Client: My target is a bacterial HYD1 signature containing ADP-ribosyltransferase family protein: MAGFEPSVSLGTAPKGTTLYHYTNQKGLNGILESKEIWPSLKANNPKDARFGDGHYLSDIKPGTKSPKELALSFVRVPNQHKFTHFVEIDVSGLEIHQGVNRKDVFIIFGNQNLDISNRIVSSGKVECG

The starting minibinder has 72 residues: SAERERELEELARKLRRRIRRARRALRRAGRRLRREGSEEARARYRHVKRALIQAEMDLESHNDDAAYLRAQ

Predicted complex (target, then binder):
């Protein structure tokens, strides 16, 4: 039976709550140009939407895990090229879910683009020493 | 396994089809933008360009994953 990994609603994110969207250089360039993040869809790539269709975020601070470690955490394949860059996003007022067995994974469910033009706090390359 | 390999190839084919569709849509949006020059045509062009970039990223990521799994 095909199913999604379990998640739990945390309700509406309080003012000042920020989370990180991890991506690669091409993805970061596109996000900064459009001021949107595009959802991960099971129909496009099931490995990217393990909890369901939506926007995947994390509370892992950039630099505390290498790109390979991030990939192992998020997709269980150590693809060092997938999560090399980040965008820090103010998620105030959005409905946030958290992975039950993956506490560092947060999801905003939906199949529509998320406008972040007024939500970008910082962005950059993952630098892990 | 043979089943794993078939699944990897199927997803790659699906992603390549998605890229082909996005490239066609980008060409159409580009022609419209050149013809009309409107902000609506420009916004559509940006949207389709982003979709193509996302599809290309998805295929690139899939190929990296497949390379890892094949090397085990």
């Amino acid at each position: 039976m095909a199913g999604f990994e379990p998640s739990v609603s945390l309700g509406t994110a309080p003012k000042g709550t920020t989370l990180y969207h991890y991506t690669n250089q091409k993805g970061l360039n596109g996000i900064l140009e459009s001021k949107e993040i595009w959802p991960s869809l099971k129909a496009n790539n099931p490995k990217d939407a393990r909890f369901g269709d939506g926007h995947y975020l994390s509370d892992i601070k950039p630099g505390t895990k290498s790109p390979k470690e991030l990939a192992l955490s998020f997709v269980r394949v150590p693809n060092q090229h997938k999560f090399t860059h980040f965008v820090e996003i103010d998620v105030s007022g959005l409905e946030i879910h958290q992975g039950v067995n993956r506490k560092d994974v947060f999801i905003i469910f939906g199949n529509q683009n998320l406008d972040i033009s007024n939500r970008i706090v910082s962005s950059g390359k993952v630098e892990c020493g | 396994s043979a089943e794993r390999e078939r699944e990897l190839e199927e997803l790659a084919r699906k992603l390549r089809r998605r890229i082909r569709r996005a490239r066609r849509a980008l060409r159409r949006a580009g022609r419209r933008l050149r013809r009309e020059g409107s902000e609506e045509a420009r916004a559509r062009y940006r949207h389709v360009k982003r979709a193509l970039i996302q599809a290309e990223m998805d295929l690139e990521s899939h190929n990296d994953d497949a390379a890892y799994l094949r090397a085990q």

Where does it sit?

Consultant: Its second helix runs past target Trp38, Lys26 and the loops bearing Lys47, Asn79 and Lys82, while its first reaches target Ala43 and Asn44. All structures and outcomes here are computed predictions, untested by experiment. Each round is compared with the parent, the best design so far.

Client: The first swap is Asp64Glu, where the binder's second helix rests against target Asn79. What happens?

Consultant: It ranks better and becomes the parent. Glu64 hydrogen-bonds to target Asn79 and His81, probably helped by its extra reach. Binder Arg50 also gains hydrogen bonds.

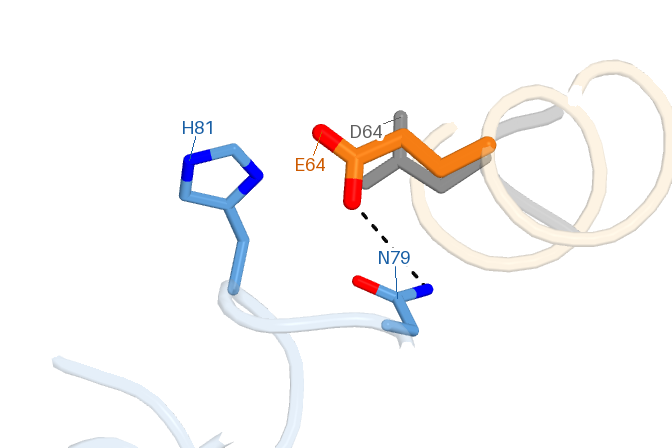
Asp64Glu beside target Asn79 and His81, with the old side chain gray, the new one orange and target residues blue. These views use one predicted model apiece and draw its polar contacts as dashes; the text follows the consensus of the predictions, so the two can differ.

Client: And Lys14Val/Arg50His? Lys14 hydrogen-bonds to target Ala43's backbone; Arg50 touches target Gly30 and Trp38 and bonds to Ser34 and Glu36's backbone.

Consultant: The ranking hardly moves, so the parent stays. Val14 grazes target Asn44, and His50 meets target Ser34 and Trp38. New contacts elsewhere may offset the lost bonds.

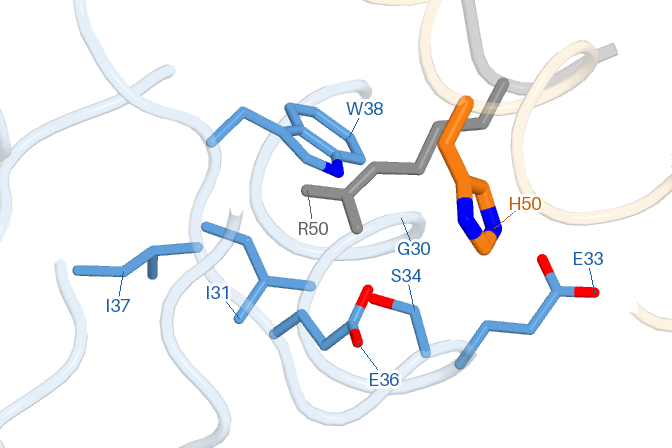
Arg50His near target Gly30, Ser34, Glu36 and Trp38.

Client: What about Ala51Lys/Asp65Ile? Ala51 touches target Trp38; Asp65 contacts target Val77 and Asn79 and forms a salt bridge with Lys82.

Consultant: The calculation strongly disfavors it, and the binder cannot be placed reliably. Crowding the tryptophan or losing the acid could be responsible.

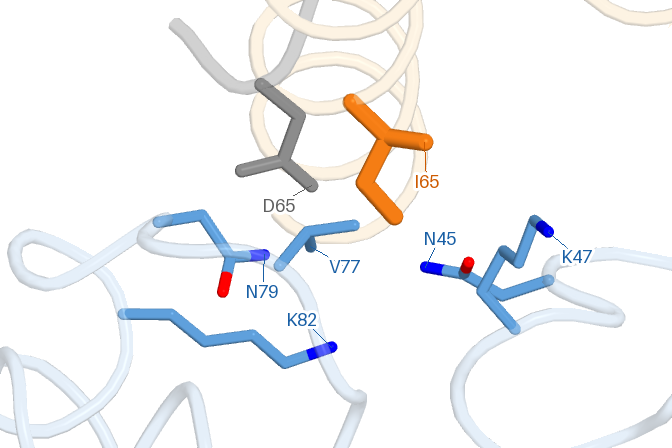
Asp65Ile near target Lys47, Val77, Asn79 and Lys82.

Client: Next is Arg50Ala/Gln54His. Arg50 still contacts target Gly30, Ser34, Glu36 and Trp38; Gln54, one helical turn along, has no consistent partner.

Consultant: This pair is predicted to bind more tightly and is kept. The binder shifts, both new residues lie against target Trp38, and His54 hydrogen-bonds to target Pro39's backbone. Binder His47 now bonds to target Glu36, and the first helix gains contacts. A smaller residue at 50 may let the helices settle differently, but neither swap is isolated.

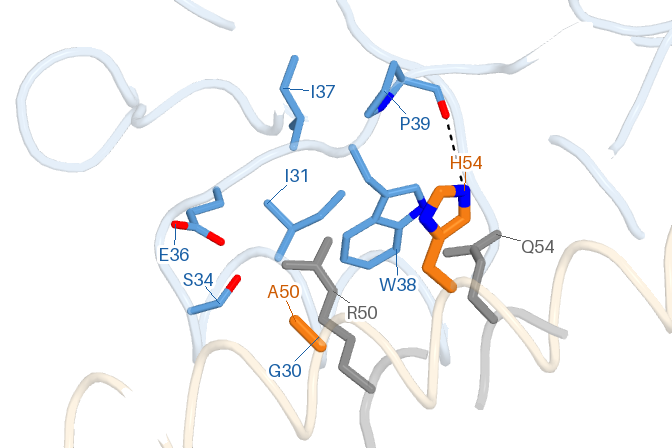
Arg50Ala/Gln54His around target Trp38 and Pro39.

Client: How does Glu64Lys/Asp65Glu fare? Glu64 hydrogen-bonds to target Asn79; Asp65 touches target Lys47 and pairs with Lys82.

Consultant: It is far less likely to bind, by the model, and no dependable placement emerges. Nearby target lysines may repel the added lysine, or the longer acid may fit poorly.

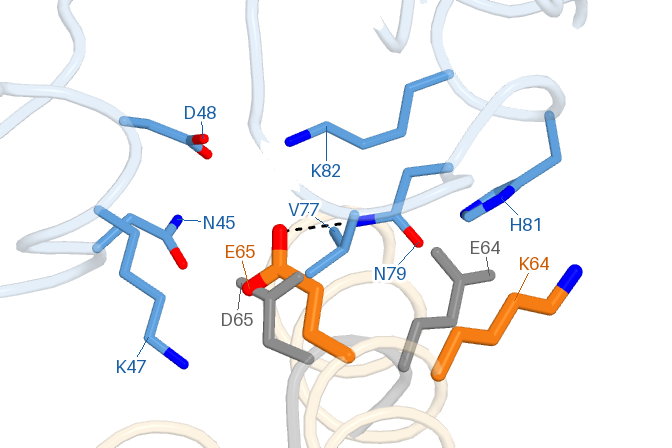
Glu64Lys/Asp65Glu near target Lys47, Asn79 and Lys82.

Client: And Asp58Glu/Glu60Asp? Asp58 hydrogen-bonds to target Asn45, and Glu60 forms a salt bridge with target Lys26.

Consultant: It ranks far worse. Glu58 only brushes target Asn44 and Asn45, and Asp60 loses the bridge. The charges are unchanged, suggesting that side-chain length matters.

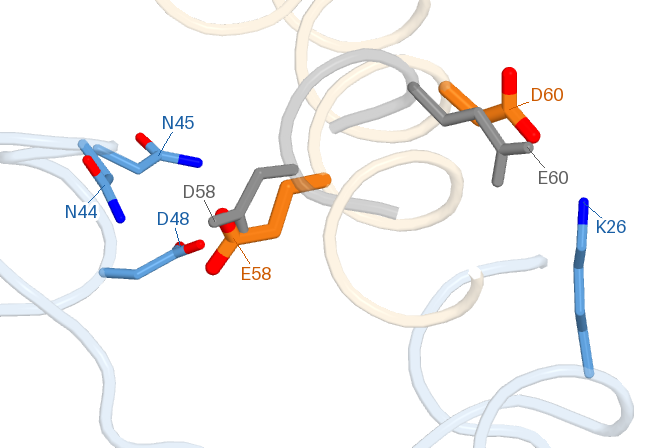
Asp58Glu/Glu60Asp with target Lys26, Asn44, Asn45 and Asp48.

Client: What of Ala12Glu/Glu64Asp? Ala12, on the first helix, has no regular contact; Glu64 bonds to target Asn79.

Consultant: Predicted binding is about the same, and the parent stands. Glu12 finds no partner, while Asp64 bonds to target His81, perhaps an even trade.

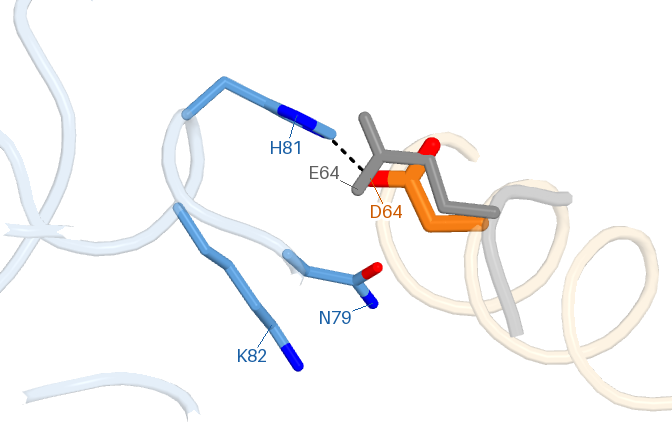
Glu64Asp beside target Asn79, His81 and Lys82.

Client: And Leu15Ser/Glu64Asp? Leu15 leans on target Asn44, and Glu64 again bonds to target Asn79.

Consultant: The calculation favors this pair, which carries forward. Ser15 has no lasting contact and Asp64 keeps the Asn79 bond. Binder Ser61 and His62 gain hydrogen bonds to target Lys47 and Asn44's backbone, respectively. These may outweigh binder His54 losing its backbone bond and Asp65 its bridge to target Lys82.

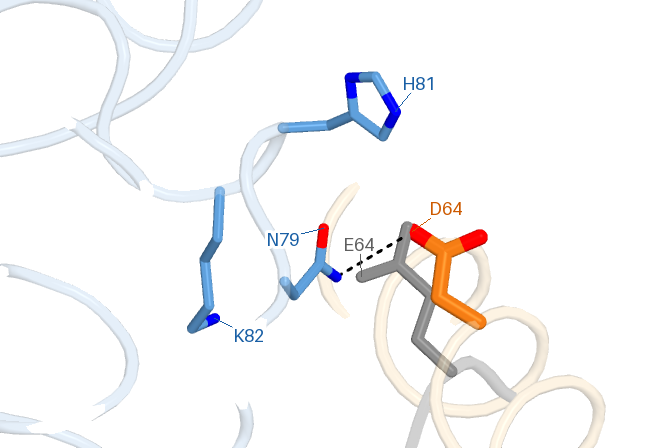
Glu64Asp with target Asn79, His81 and Lys82.

Client: Now Lys49Glu/Ala50Phe. Lys49 forms a salt bridge with target Glu33, and Ala50 touches target Trp38.

Consultant: Binding is predicted to be much weaker. Glu49 puts like charge beside target Glu33. Phe50 touches more of the target, but binder Lys14 and His47 lose hydrogen bonds. Repulsion, bulk or both may be at fault.

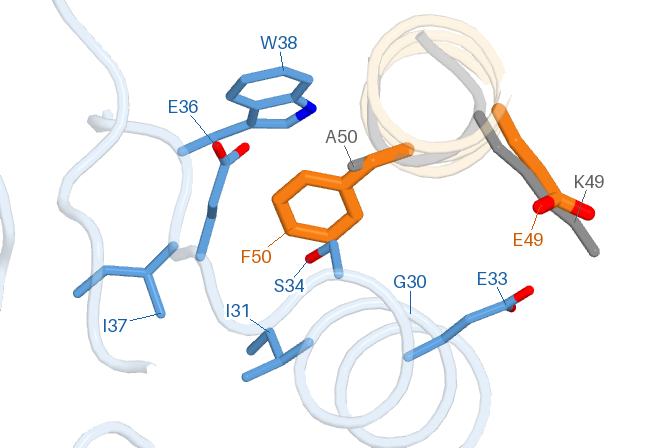
Lys49Glu/Ala50Phe near target Glu33, Ser34, Glu36 and Trp38.

Client: What about His47Tyr/Glu60Gln? His47 bonds to target Glu36, and Glu60 pairs with target Lys26.

Consultant: That ranks worse. Tyr47 rests on target Trp38 instead, and neutral Gln60 has no stable partner. The added packing apparently cannot replace the polar links.

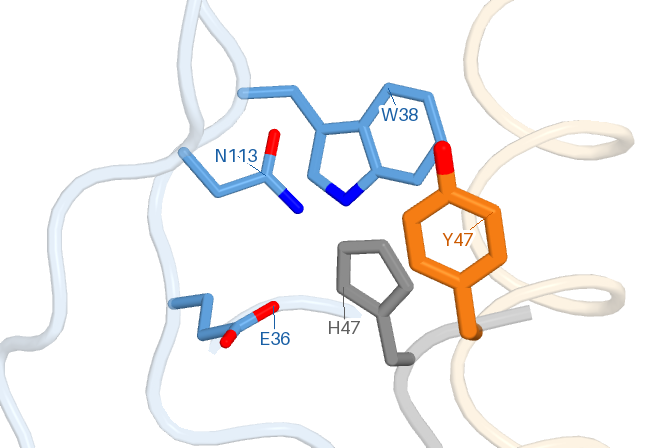
His47Tyr near target Glu36, Trp38 and Asn113.

Client: And Asp65Gln alone? Asp65 currently forms a salt bridge with target Lys47.

Consultant: The swap is computed to be unfavorable. Gln65 only skims target Asn45 and Lys47, and binder Asp58 and Ser61 lose their respective bonds to them. This lysine-rich patch seems to prefer aspartate's charge, and perhaps its size.

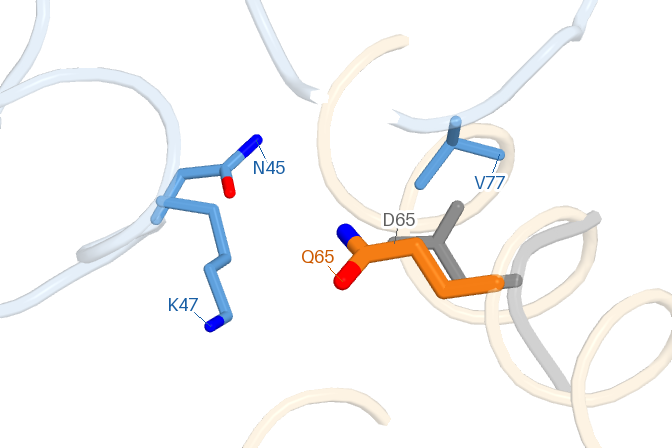
Asp65Gln beside target Asn45, Lys47 and Val77.

Client: How about Leu11Glu/Ile53Met? Leu11 sits against target Pro46, and Ile53 against target Lys26 and Trp38.

Consultant: By the model, it is much less likely to bind. Glu11 still meets the proline, but Met53 exchanges target Trp38 for Gly30, and binder Lys14 and His47 lose their hydrogen bonds. Either swap might disturb how the helices sit.

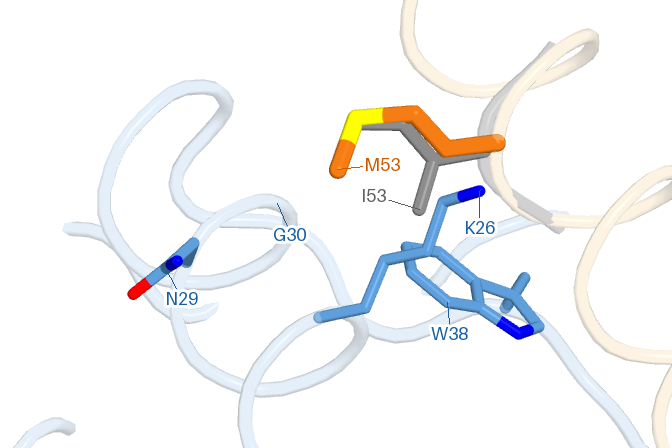
Ile53Met among target Lys26, Gly30 and Trp38.

Client: And Leu11Gln/Ala50Val, where the old residues touch target Pro46 and Trp38, respectively?

Consultant: It is predicted to bind more weakly. Both contacts persist, yet binder Lys14 and His47 again lose their bonds. Polarity at 11 or branching at 50 could nudge them out of position.

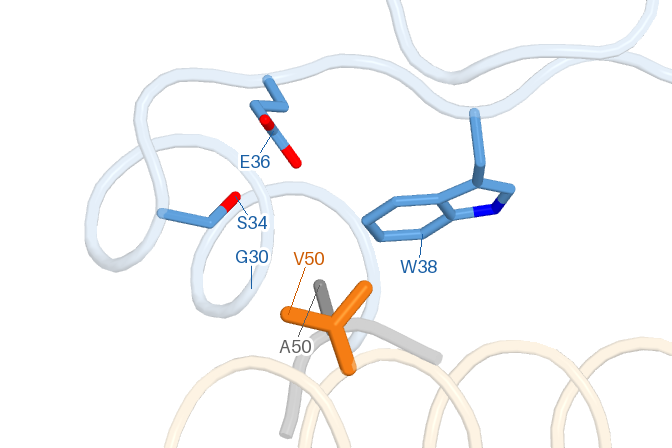
Ala50Val near target Gly30, Ser34, Glu36 and Trp38.

Client: Next is Glu40Ala/Ala51Gly, on the second helix. Neither residue consistently touches the target in this parent.

Consultant: It ranks better and becomes the parent. Neither new residue makes a regular contact either, so the contacts do not explain the gain.

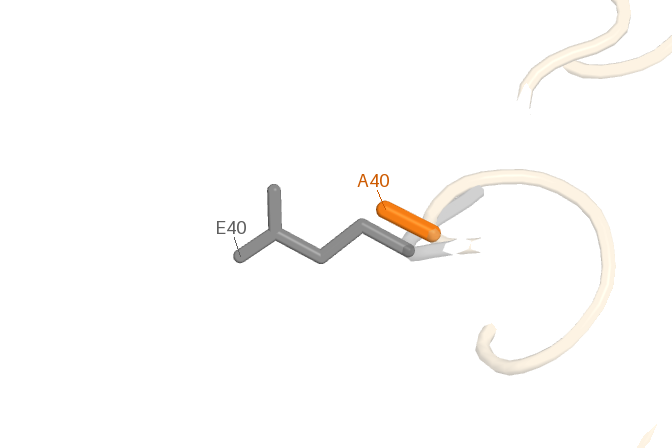
Glu40Ala, with no target residue near enough to draw.

Client: What about Glu56Arg/Asp65Pro? These acids form salt bridges with target Lys26 and Lys47, respectively.

Consultant: It is computed to be highly unfavorable, with no trustworthy bound arrangement. Both acids are gone; arginine may also repel target Lys26, and proline may distort the helix.

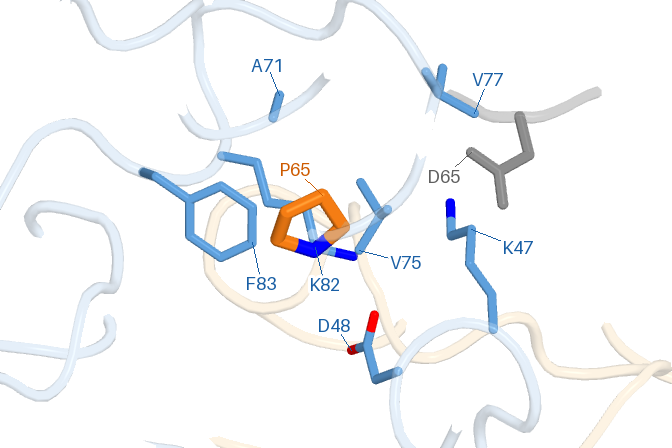
Asp65Pro laid onto the parent's pose, near target Lys47, Val77 and Lys82.

Client: And Leu11Val/Glu60Asn? Leu11 contacts target Pro46, and Glu60 pairs with target Lys26.

Consultant: The calculation heavily disfavors it. Val11 scarcely reaches target Asn44 and Pro46, and Asn60 loses the bridge. Shorter side chains and the missing charge are plausible causes.

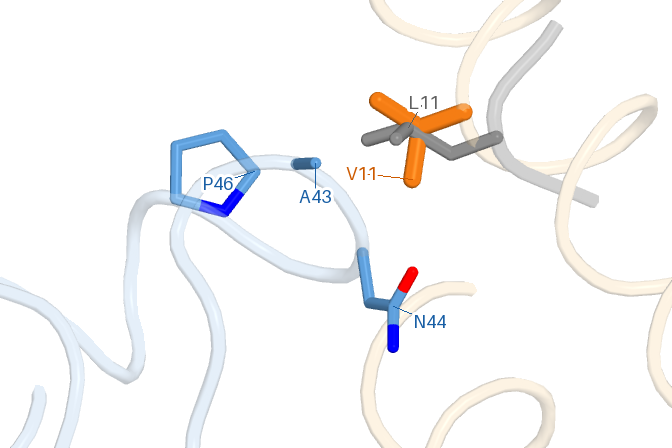
Leu11Val beside target Ala43, Asn44 and Pro46.

Client: How does Arg18Tyr/Asp64Asn do? Arg18 lies against target Asn44, and Asp64 hydrogen-bonds to target Asn79.

Consultant: It ranks far worse. Tyr18 keeps no regular contact, and Asn64 only grazes target Asn79. Loosening the hold on either loop could account for it.

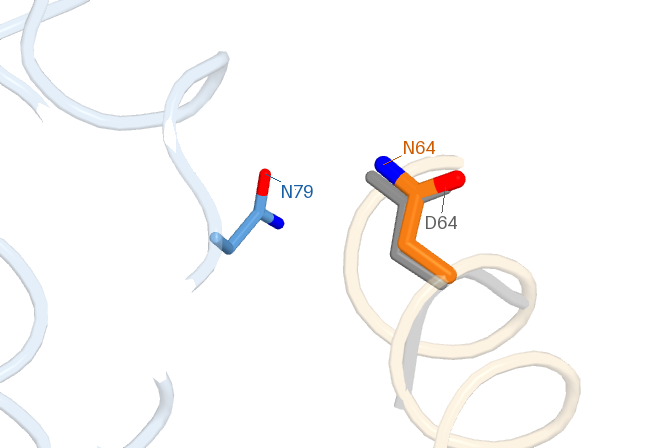
Asp64Asn beside target Asn79.

Client: Which design is best overall?

Consultant: The parent from round fourteen: SAERERELEELARKSRRRIRRARRALRRAGRRLRREGSEAARARYRHVKAGLIHAEMDLESHNDDAAYLRAQ

It carries Leu15Ser/Glu40Ala/Arg50Ala/Ala51Gly/Gln54His, with position 64 back to aspartate. It ranks far better than the start, and its interface is predicted with confidence.

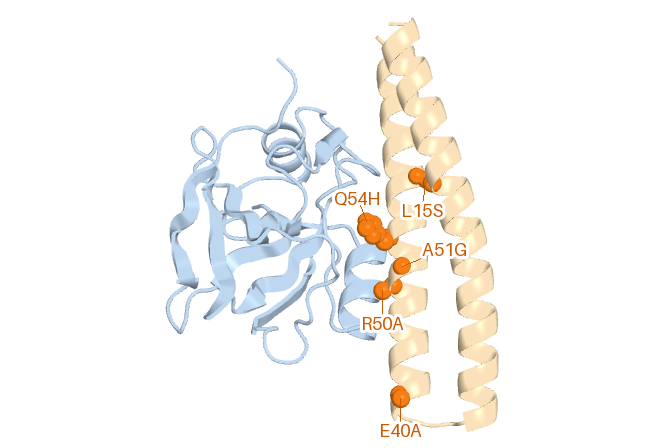
The final complex, with the target pale blue, the binder pale orange and side chains that differ from the start as orange spheres.

Client: So what does this target want from a binder?

Consultant: The predictions favor acids of suitable length facing its lysines: binder Glu56 and Glu60 at target Lys26, and binder Asp65 at target Lys47. Asp65 has the most direct support, since most other swaps come in pairs. Binder position 64 accepts aspartate or glutamate near target Asn79.

Around target Trp38, they favor a small Ala50 with Ile53 and His54 packing alongside, while binder Lys49 and His47 meet target Glu33 and Glu36. On the first helix, they favor hydrophobic Leu11 against target Pro46, and the long, polar Lys14 and Arg18 along target Ala43 and Asn44.

They disfavor designs that replace binder Glu60 or Asp65, reverse the charge at 49, 56 or 64, enlarge Ala50, or make Leu11 shorter or polar. Extra packing is no assurance of tighter predicted binding when salt bridges and hydrogen bonds are lost with it.